Designing a minibinder against ribosomal processing cysteine protease Prp

The target is ribosomal processing cysteine protease Prp from Tissierellia bacterium.

Target sequence: MITITFFKRQGELLGFDSSGHAGYADPGEDIVCAGVSAILYAVANTLSERGANAYIEEGDNRLRVKIVDMSYQDPAIQAVLRVAWTGVIGIEEEYGKFLKIKSKEE

Starting binder sequence: SDDDDDDDDEEEELAMRFLERIFSEVSAAAARFASDDDDDDIDEAFKRLFRNLKRILLDDPFFREHEDDIERRFDEAMSRFS

Predicted complex (target, then binder):
């Protein structure tokens, strides 16, 4: 199961932490993992390219992105972060046995 | 062999359904959050997001076999910003 936790502050997103393996198929053959990774890495790369002051950690089956200053209030950064949220919610609707989405108030 | 074709068809269909879902969700978010008043900063953020999404999909072993579909969906998504 993939667990994705979004960090929130007063209705705004600060980032997310994604970890685990979906278990839909074997590692390297798991399209649920591939689809989730595509969305989250696209978002993470876009935040970095915009110069968001983000702490990014990568590992095997893990991606964590957290904006650590007030730049998260930039409307463009919020719009991009909400893509990660709505995108993985859309996958969870069909593949909810393999993906769980949570939020944490910061 | 005909037997091998059945397995390939299922994987290909699944990959194409995932591509449709990914682009549909990202495009729906773009439509919700892109401003009607031409906020160029948000529009540029979404253009960059779609370029990154295309690059990642084309590098992925499951999705890269569907380059024509990825390019078509990318072009459709970008058309809202031109």
């Amino acid at each position: 199961m993939i667990t994705i936790t979004f960090f929130k502050r007063q209705g705004e997103l600060l980032g997310f932490d994604s970890s685990g393996h979906a278990g839909y198929a074997d590692p390297g053959e798991d399209i649920v993992c591939a689809g989730v990774s595509a969305i989250l890495y696209a978002v993470a790369n876009t935040l970095s390219e915009r110069g968001a002051n983000a702490y990014i950690e990568e590992g095997d089956n893990r991606l964590r992105v957290k904006i650590v200053d007030m730049s998260y209030q930039d409307p463009a950064i919020q719009a991009v972060l909400r893509v990660a949220w709505t995108g993985v919610i859309g996958i969870e609707e069909e593949y909810g046995k393999f993906l769980k989405i949570k939020s944490k108030e910061e | 062999s005909d037997d091998d074709d059945d397995d390939d068809d299922e994987e290909e269909e699944l990959a194409m359904r995932f591509l449709e879902r990914i682009f549909s969700e990202v495009s729906a978010a773009a439509a919700r959050f892109a401003s009607d008043d031409d906020d160029d900063d948000i529009d540029e953020a979404f253009k960059r997001l779609f370029r990154n999404l295309k690059r990642i999909l084309l590098d992925d072993p499951f999705f890269r076999e569907h380059e024509d579909d990825i390019e078509r969906r990318f072009d459709e998504a970008m058309s809202r910003f031109s």

All structures and binding outcomes here are computational predictions, and none has been measured.

The first step mutates R to Q at position 21, in the binder's first helix, and the modelled interface is essentially unchanged. The arginine lies against target G90 and forms a salt bridge with E94. Glutamine hydrogen-bonds to the G90 backbone and still touches E94, so a neutral polar group appears to suffice. The starting sequence remains the working design.

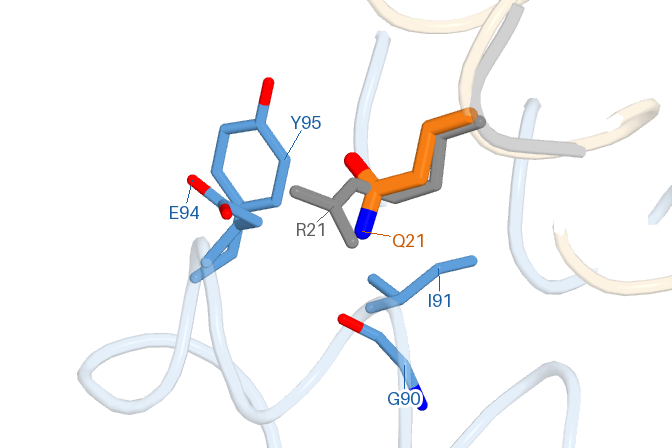
R to Q at position 21 near target G90, I91, E94 and Y95, with the old side chain gray, the new one orange and the target blue. These views use one predicted model apiece and draw its polar contacts as dashes; the description keeps to bonds found in a majority of the models.

Mutating D to Q at position 60, in the loop after the second helix, is predicted to stabilize the complex greatly. Aspartate only grazes target A34, whereas the longer glutamine rests against it. Binder E25, A29 and F46 also gain contacts with target I91, T86 and V80, respectively. Removing a negative charge from a loop that faces the target's acidic E29 and D30 may help too. This becomes the working design.

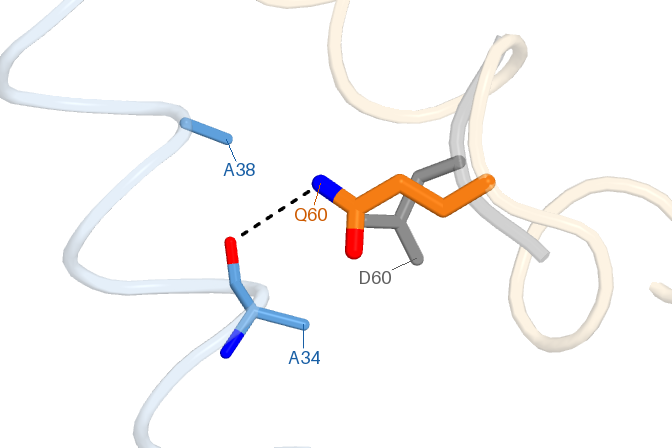
D to Q at position 60, beside target A34 and A38.

Next, F to G at position 46 and N to R at position 52 together underperform severely in silico, yielding no reliable bound structure. Both lie in the second helix, where F46 covers target A79, V80 and V83, and N52 hydrogen-bonds to target T46 and E49. Glycine removes a hydrophobic side chain and tends to weaken helices, while arginine may be too long for the asparagine's place. Either could be responsible, and both are discarded.

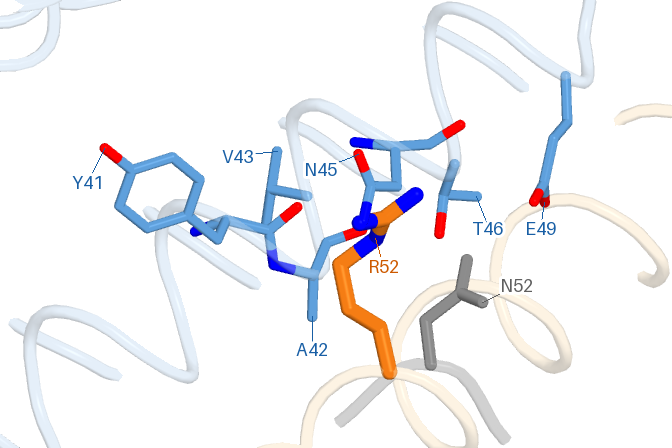
N to R at position 52, laid onto the earlier pose, near target A42, N45, T46 and E49.

With R to L at position 48, in the second helix, the design performs about the same in silico. A salt bridge with target E49 gives way to leucine contacts with T46, E49 and R50. The bridge from binder R17 to target E94 also disappears. These charge pairs seem replaceable, and the working design keeps R48.

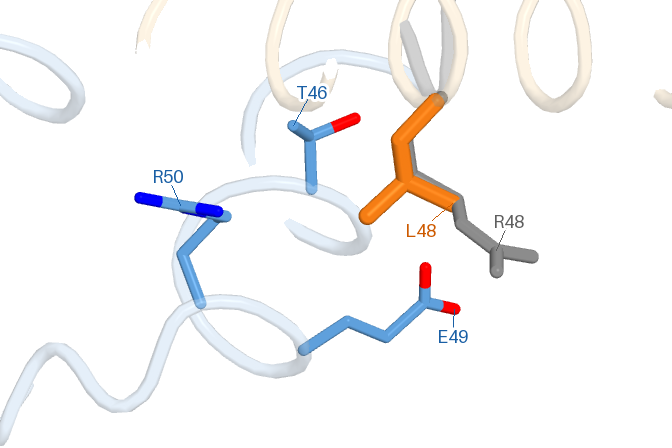
R to L at position 48, facing target T46, E49 and R50.

The next step combines E to Y at position 25 with A to S at position 45, and the modelled interface deteriorates sharply. Binder E25 reaches target G87, G90 and I91, but tyrosine retains only G90. Serine hydrogen-bonds to target R50, yet brings a polar group near the nonpolar A76 and V80. An ill-fitting ring or a misplaced hydroxyl could explain the loss, and neither is kept.

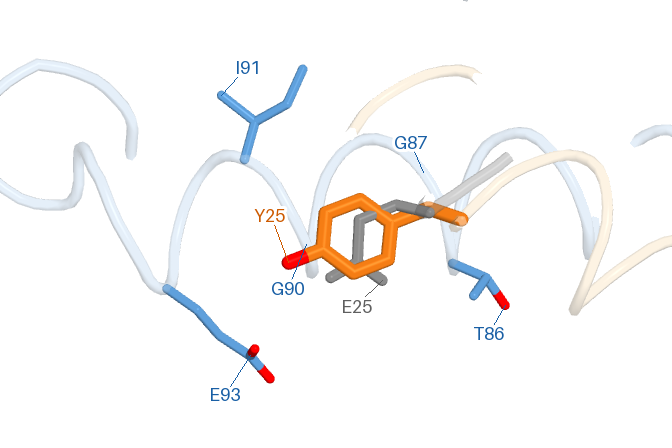
E to Y at position 25, near target T86, G87, G90 and I91.

The combination of A to E at position 29, A to L at position 45 and F to A at position 62 outperforms the working design in silico. The new glutamate forms a salt bridge with target R82. Leucine settles against target T46, R50, A76 and V80, which alanine hardly reached, plausibly filling a gap. In the binder's loop, A62 keeps the phenylalanine's contact with target I31, touches target E29 and makes a backbone hydrogen bond with G28. The credit cannot be divided, and all three are carried forward.

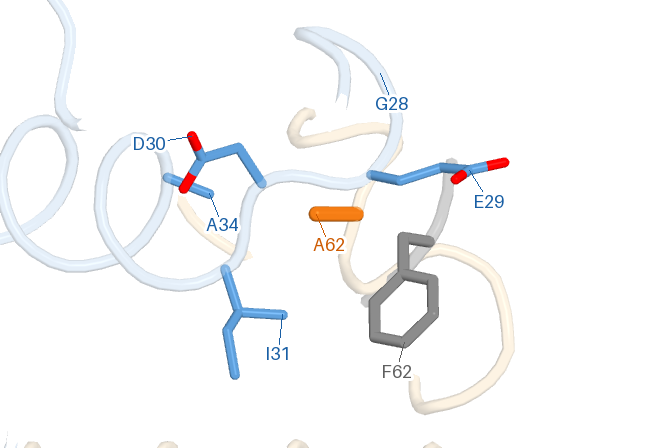
F to A at position 62, beside target G28, E29, D30 and I31.

Mutating F to L at position 33, N to Q at position 52 and Q to I at position 60 is predicted to destabilize the complex strongly. Binder L33 and I60 preserve the contacts with target A79 and A34. The longer Q52 still hydrogen-bonds to target E49 but trades T46 for N45, and neighbouring binder L53 loses target I39. The second helix may sit less snugly, though no single cause is isolated. The set is dropped.

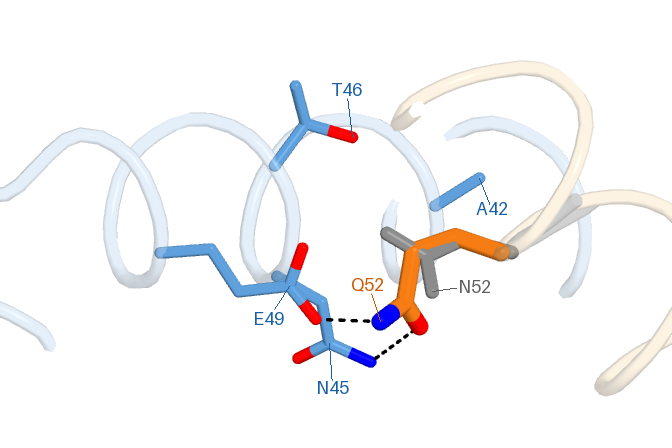
N to Q at position 52, among target A42, N45, T46 and E49.

I to L at position 42, early in the second helix, makes no appreciable difference to the modelled interface. Both side chains touch target A76, suggesting that the exact branching matters little here. The working design retains isoleucine.

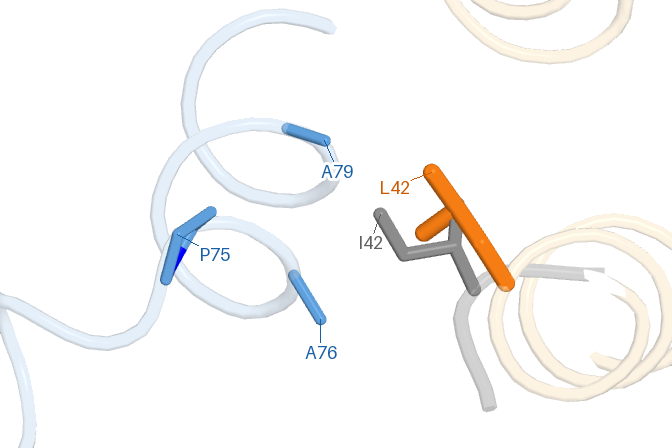
I to L at position 42, near target P75, A76 and A79.

When L to H at position 49, I to V at position 56 and Q to Y at position 60 are combined, the design underperforms badly in silico, and no bound arrangement can be trusted. Binder L49 had nestled among target A42, V43, T46 and V83, a mostly nonpolar site likely to suit histidine poorly. Valine may shorten the reach to target A38, Y41 and A42, and tyrosine may crowd A34. These remain conjectures, and none of the mutations is kept.

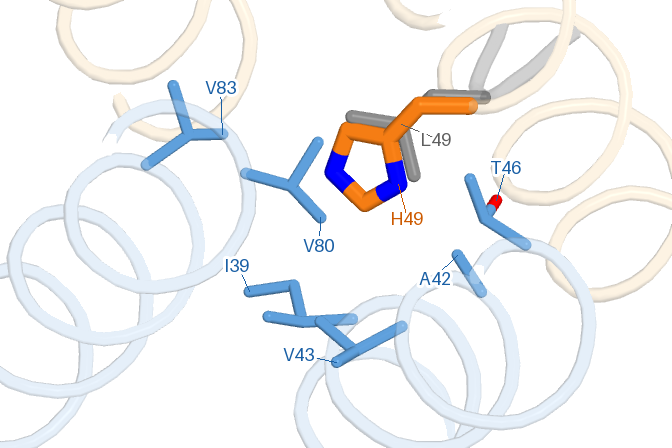
L to H at position 49, with target A42, V43, T46, V80 and V83.

R to W at position 17 with F to H at position 33 leaves predicted stability about level. Arginine has no persistent target contact here, while tryptophan lies against target E94 and Y95. Histidine keeps the contact with target A79. Meanwhile binder R21 loses its bridge to E94 and binder L53 loses target I39, so gains and losses may cancel. The working design stands.

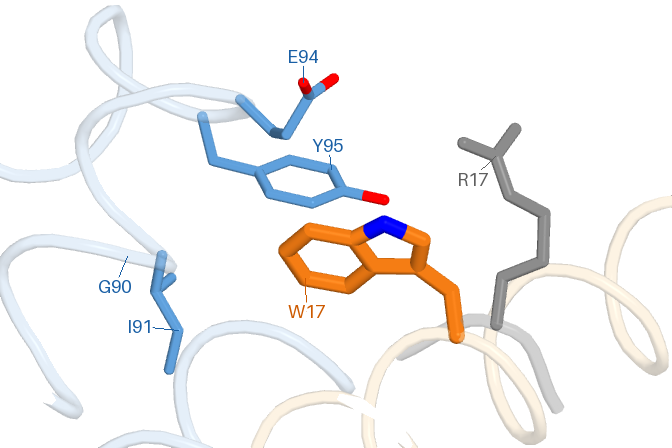
R to W at position 17, near target E94 and Y95.

On mutating F to N at position 18, in the first helix, the modelled interface deteriorates drastically. The ring fills a hydrophobic patch formed by target I31, V32, G35, I91 and Y95. Asparagine gives up that patch and touches only E94, while binder I22 slips from target G35 and I39 toward G87 and G90. A small polar side chain apparently cannot anchor this helix, and F18 stays.

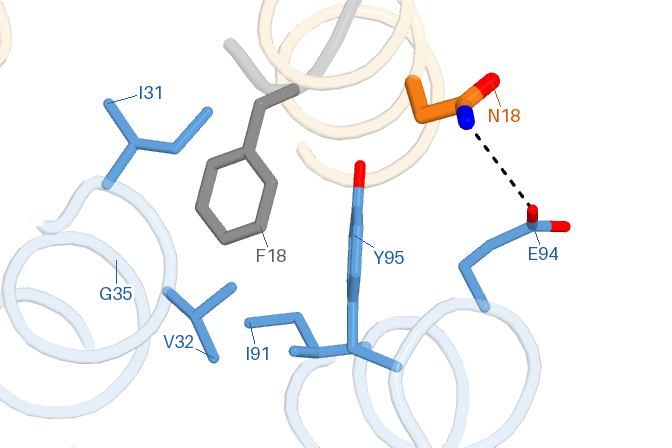
F to N at position 18, with target I31, V32, G35, I91, E94 and Y95.

E to D at position 25 together with V to M at position 26 is predicted to stabilize the complex. Aspartate gives up the contact with target G87 and only brushes T86 and G90. Valine touched just target V83, whereas the long, flexible methionine spans I39, V83 and G87. Binder E29 loses its salt bridge with target R82, so the added nonpolar contact is a plausible, though unisolated, source of the gain. Both mutations enter the working design.

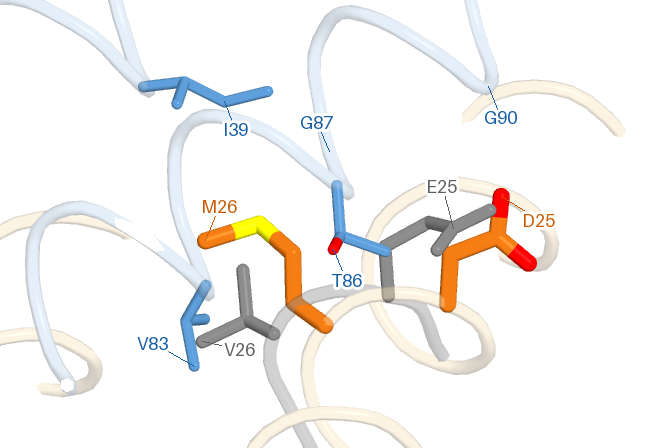
V to M at position 26 and E to D at position 25, near target I39, V83, T86 and G87.

The pair K to H at position 54 and L to S at position 57 underperforms in silico. Neither residue at position 54 contacts the target consistently. Binder L57, late in the second helix, rests on target A38, which serine scarcely reaches. Lost hydrophobic cover is the likelier explanation, and the pair is set aside.

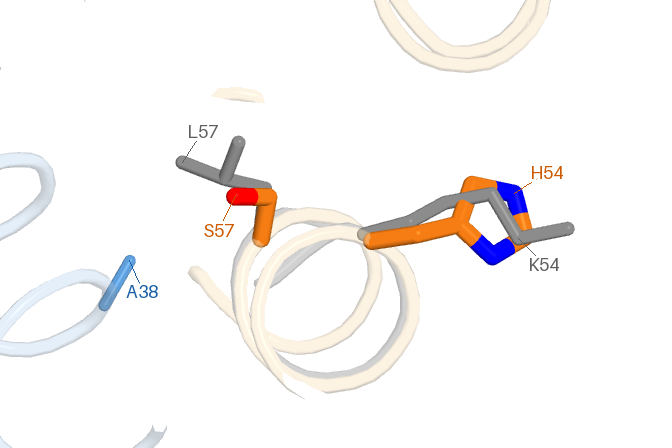
L to S at position 57 and K to H at position 54, with target A38.

F to L at position 46 is predicted to be roughly neutral. Leucine covers the same target A79, V80 and V83, so this site appears to accept hydrophobic bulk without an aromatic ring. The working design keeps phenylalanine.

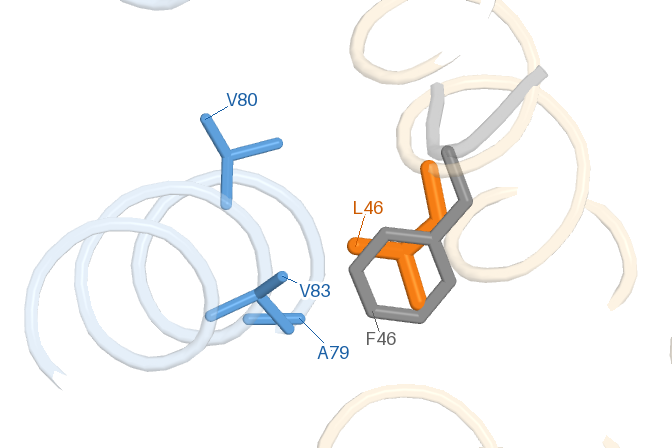
F to L at position 46, against target A79, V80 and V83.

With D to I at position 38 and L to D at position 57, the modelled interface deteriorates greatly. Isoleucine, in the loop before the second helix, gains contact with target P75 and A76, but D57 loses target A38. The binder shifts, pulling its F18 off target V32 and its I22 off I39. As with serine, a polar replacement for L57 accompanies a loss, although I38 may also drive the shift. Neither is retained.

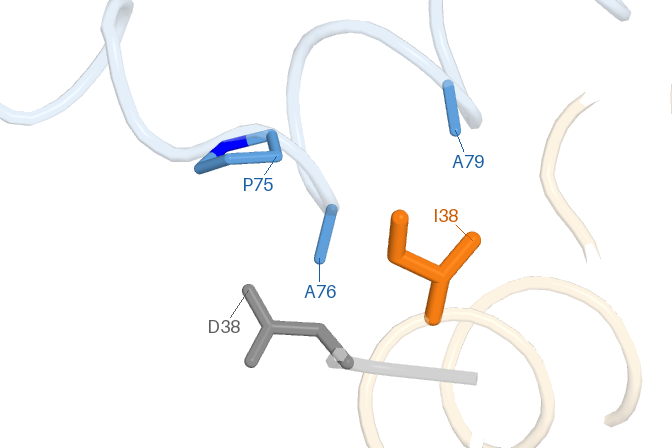
D to I at position 38, with the old binder laid onto the new pose, near target P75, A76 and A79.

Combining F to L at position 18 with P to E at position 61 gives comparable performance in silico. Leucine loses target V32 and G35 but holds I31, I91 and Y95, and binder I22 picks up G35. Glutamate touches target G28, as proline did. The contrast with asparagine suggests that hydrophobicity matters more at position 18 than the ring itself. The working design is unchanged.

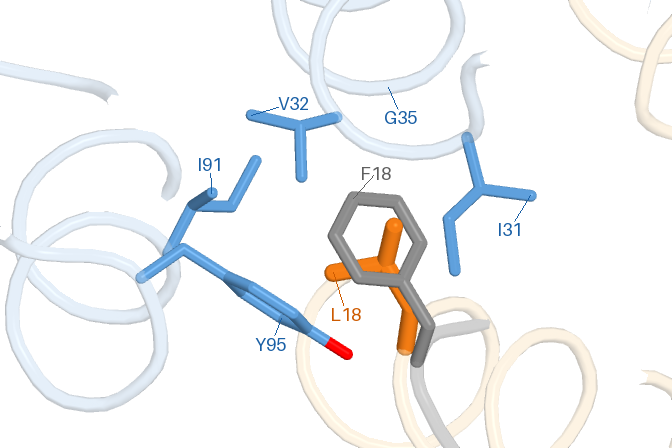
F to L at position 18, near target I31, V32, G35, I91 and Y95.

R to K at position 21 with I to V at position 42 neither stabilizes nor destabilizes the predicted complex appreciably. Arginine now bridges to target E93 and E94, while lysine bridges only to E93 but still touches G90 and E94. Valine keeps target A76 and loses P75. Both positions seem tolerant of conservative changes, and the pair is not adopted.

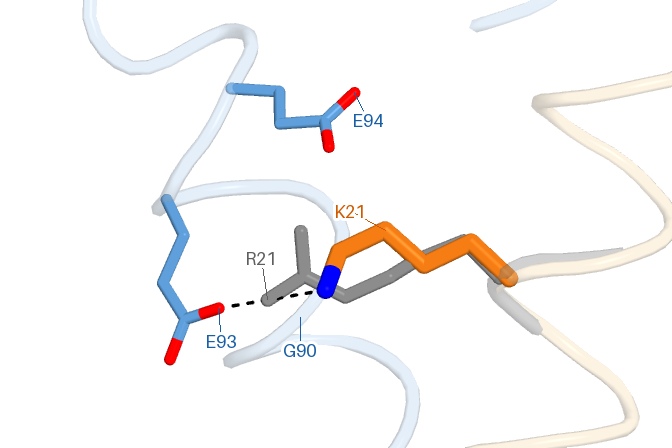
R to K at position 21, with target G90, E93 and E94.

Pairing R to K at position 21 with E to L at position 76 also leaves the modelled interface about as good as before. Lysine repeats its bridge to target E93, and position 76, in the binder's third helix, has no lasting target contact with either side chain. The working design stays.

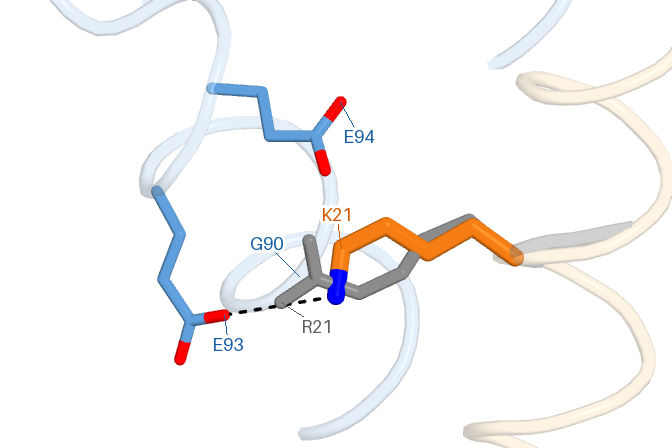
R to K at position 21, beside target G90, E93 and E94.

The best design overall carries D25, M26, E29, L45, Q60 and A62. It far outperforms the start in silico, and its interface is predicted with confidence.

Final binder sequence: SDDDDDDDDEEEELAMRFLERIFSDMSAEAARFASDDDDDDIDELFKRLFRNLKRILLDQPAFREHEDDIERRFDEAMSRFS

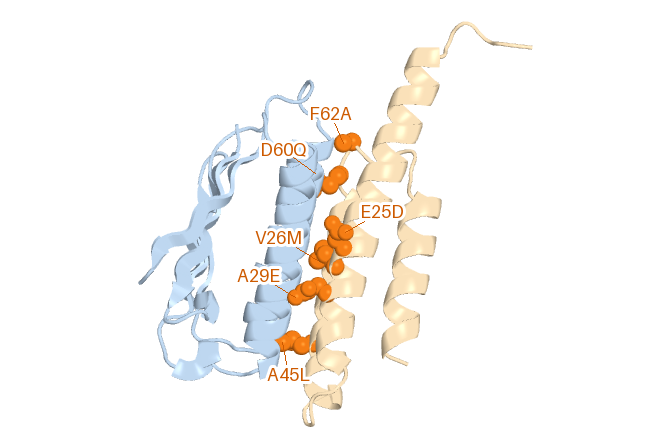
The final complex, with the target pale blue, the binder pale orange and side chains that differ from the start as orange spheres.

The predictions favor a binder that lays hydrophobic side chains from two helices along the target's nonpolar helical surface. In the first helix, position 18 needs a large nonpolar residue, F or L, against target I31, I91 and Y95, followed by I22 and M26 over target I39 and its neighbours. In the second, they favor L45 and F or L at position 46 near target V80, with L49, L53, I56 and L57 covering the stretch from target A38 to V43. Binder N52 supplies hydrogen bonds to target T46 and E49. In the following loop, glutamine is preferred to aspartate at position 60, and A62 fits beside target G28.

Individual salt bridges from binder positions 21, 29 and 48 appear dispensable, and position 42 accepts I, L or V. The clearest thing to avoid is a small polar residue at position 18. Combined mutations also argue, less directly, against polar residues at 45, 49 or 57, glycine at 46, longer side chains at 52, tyrosine at 25 and bulky hydrophobic residues at 60.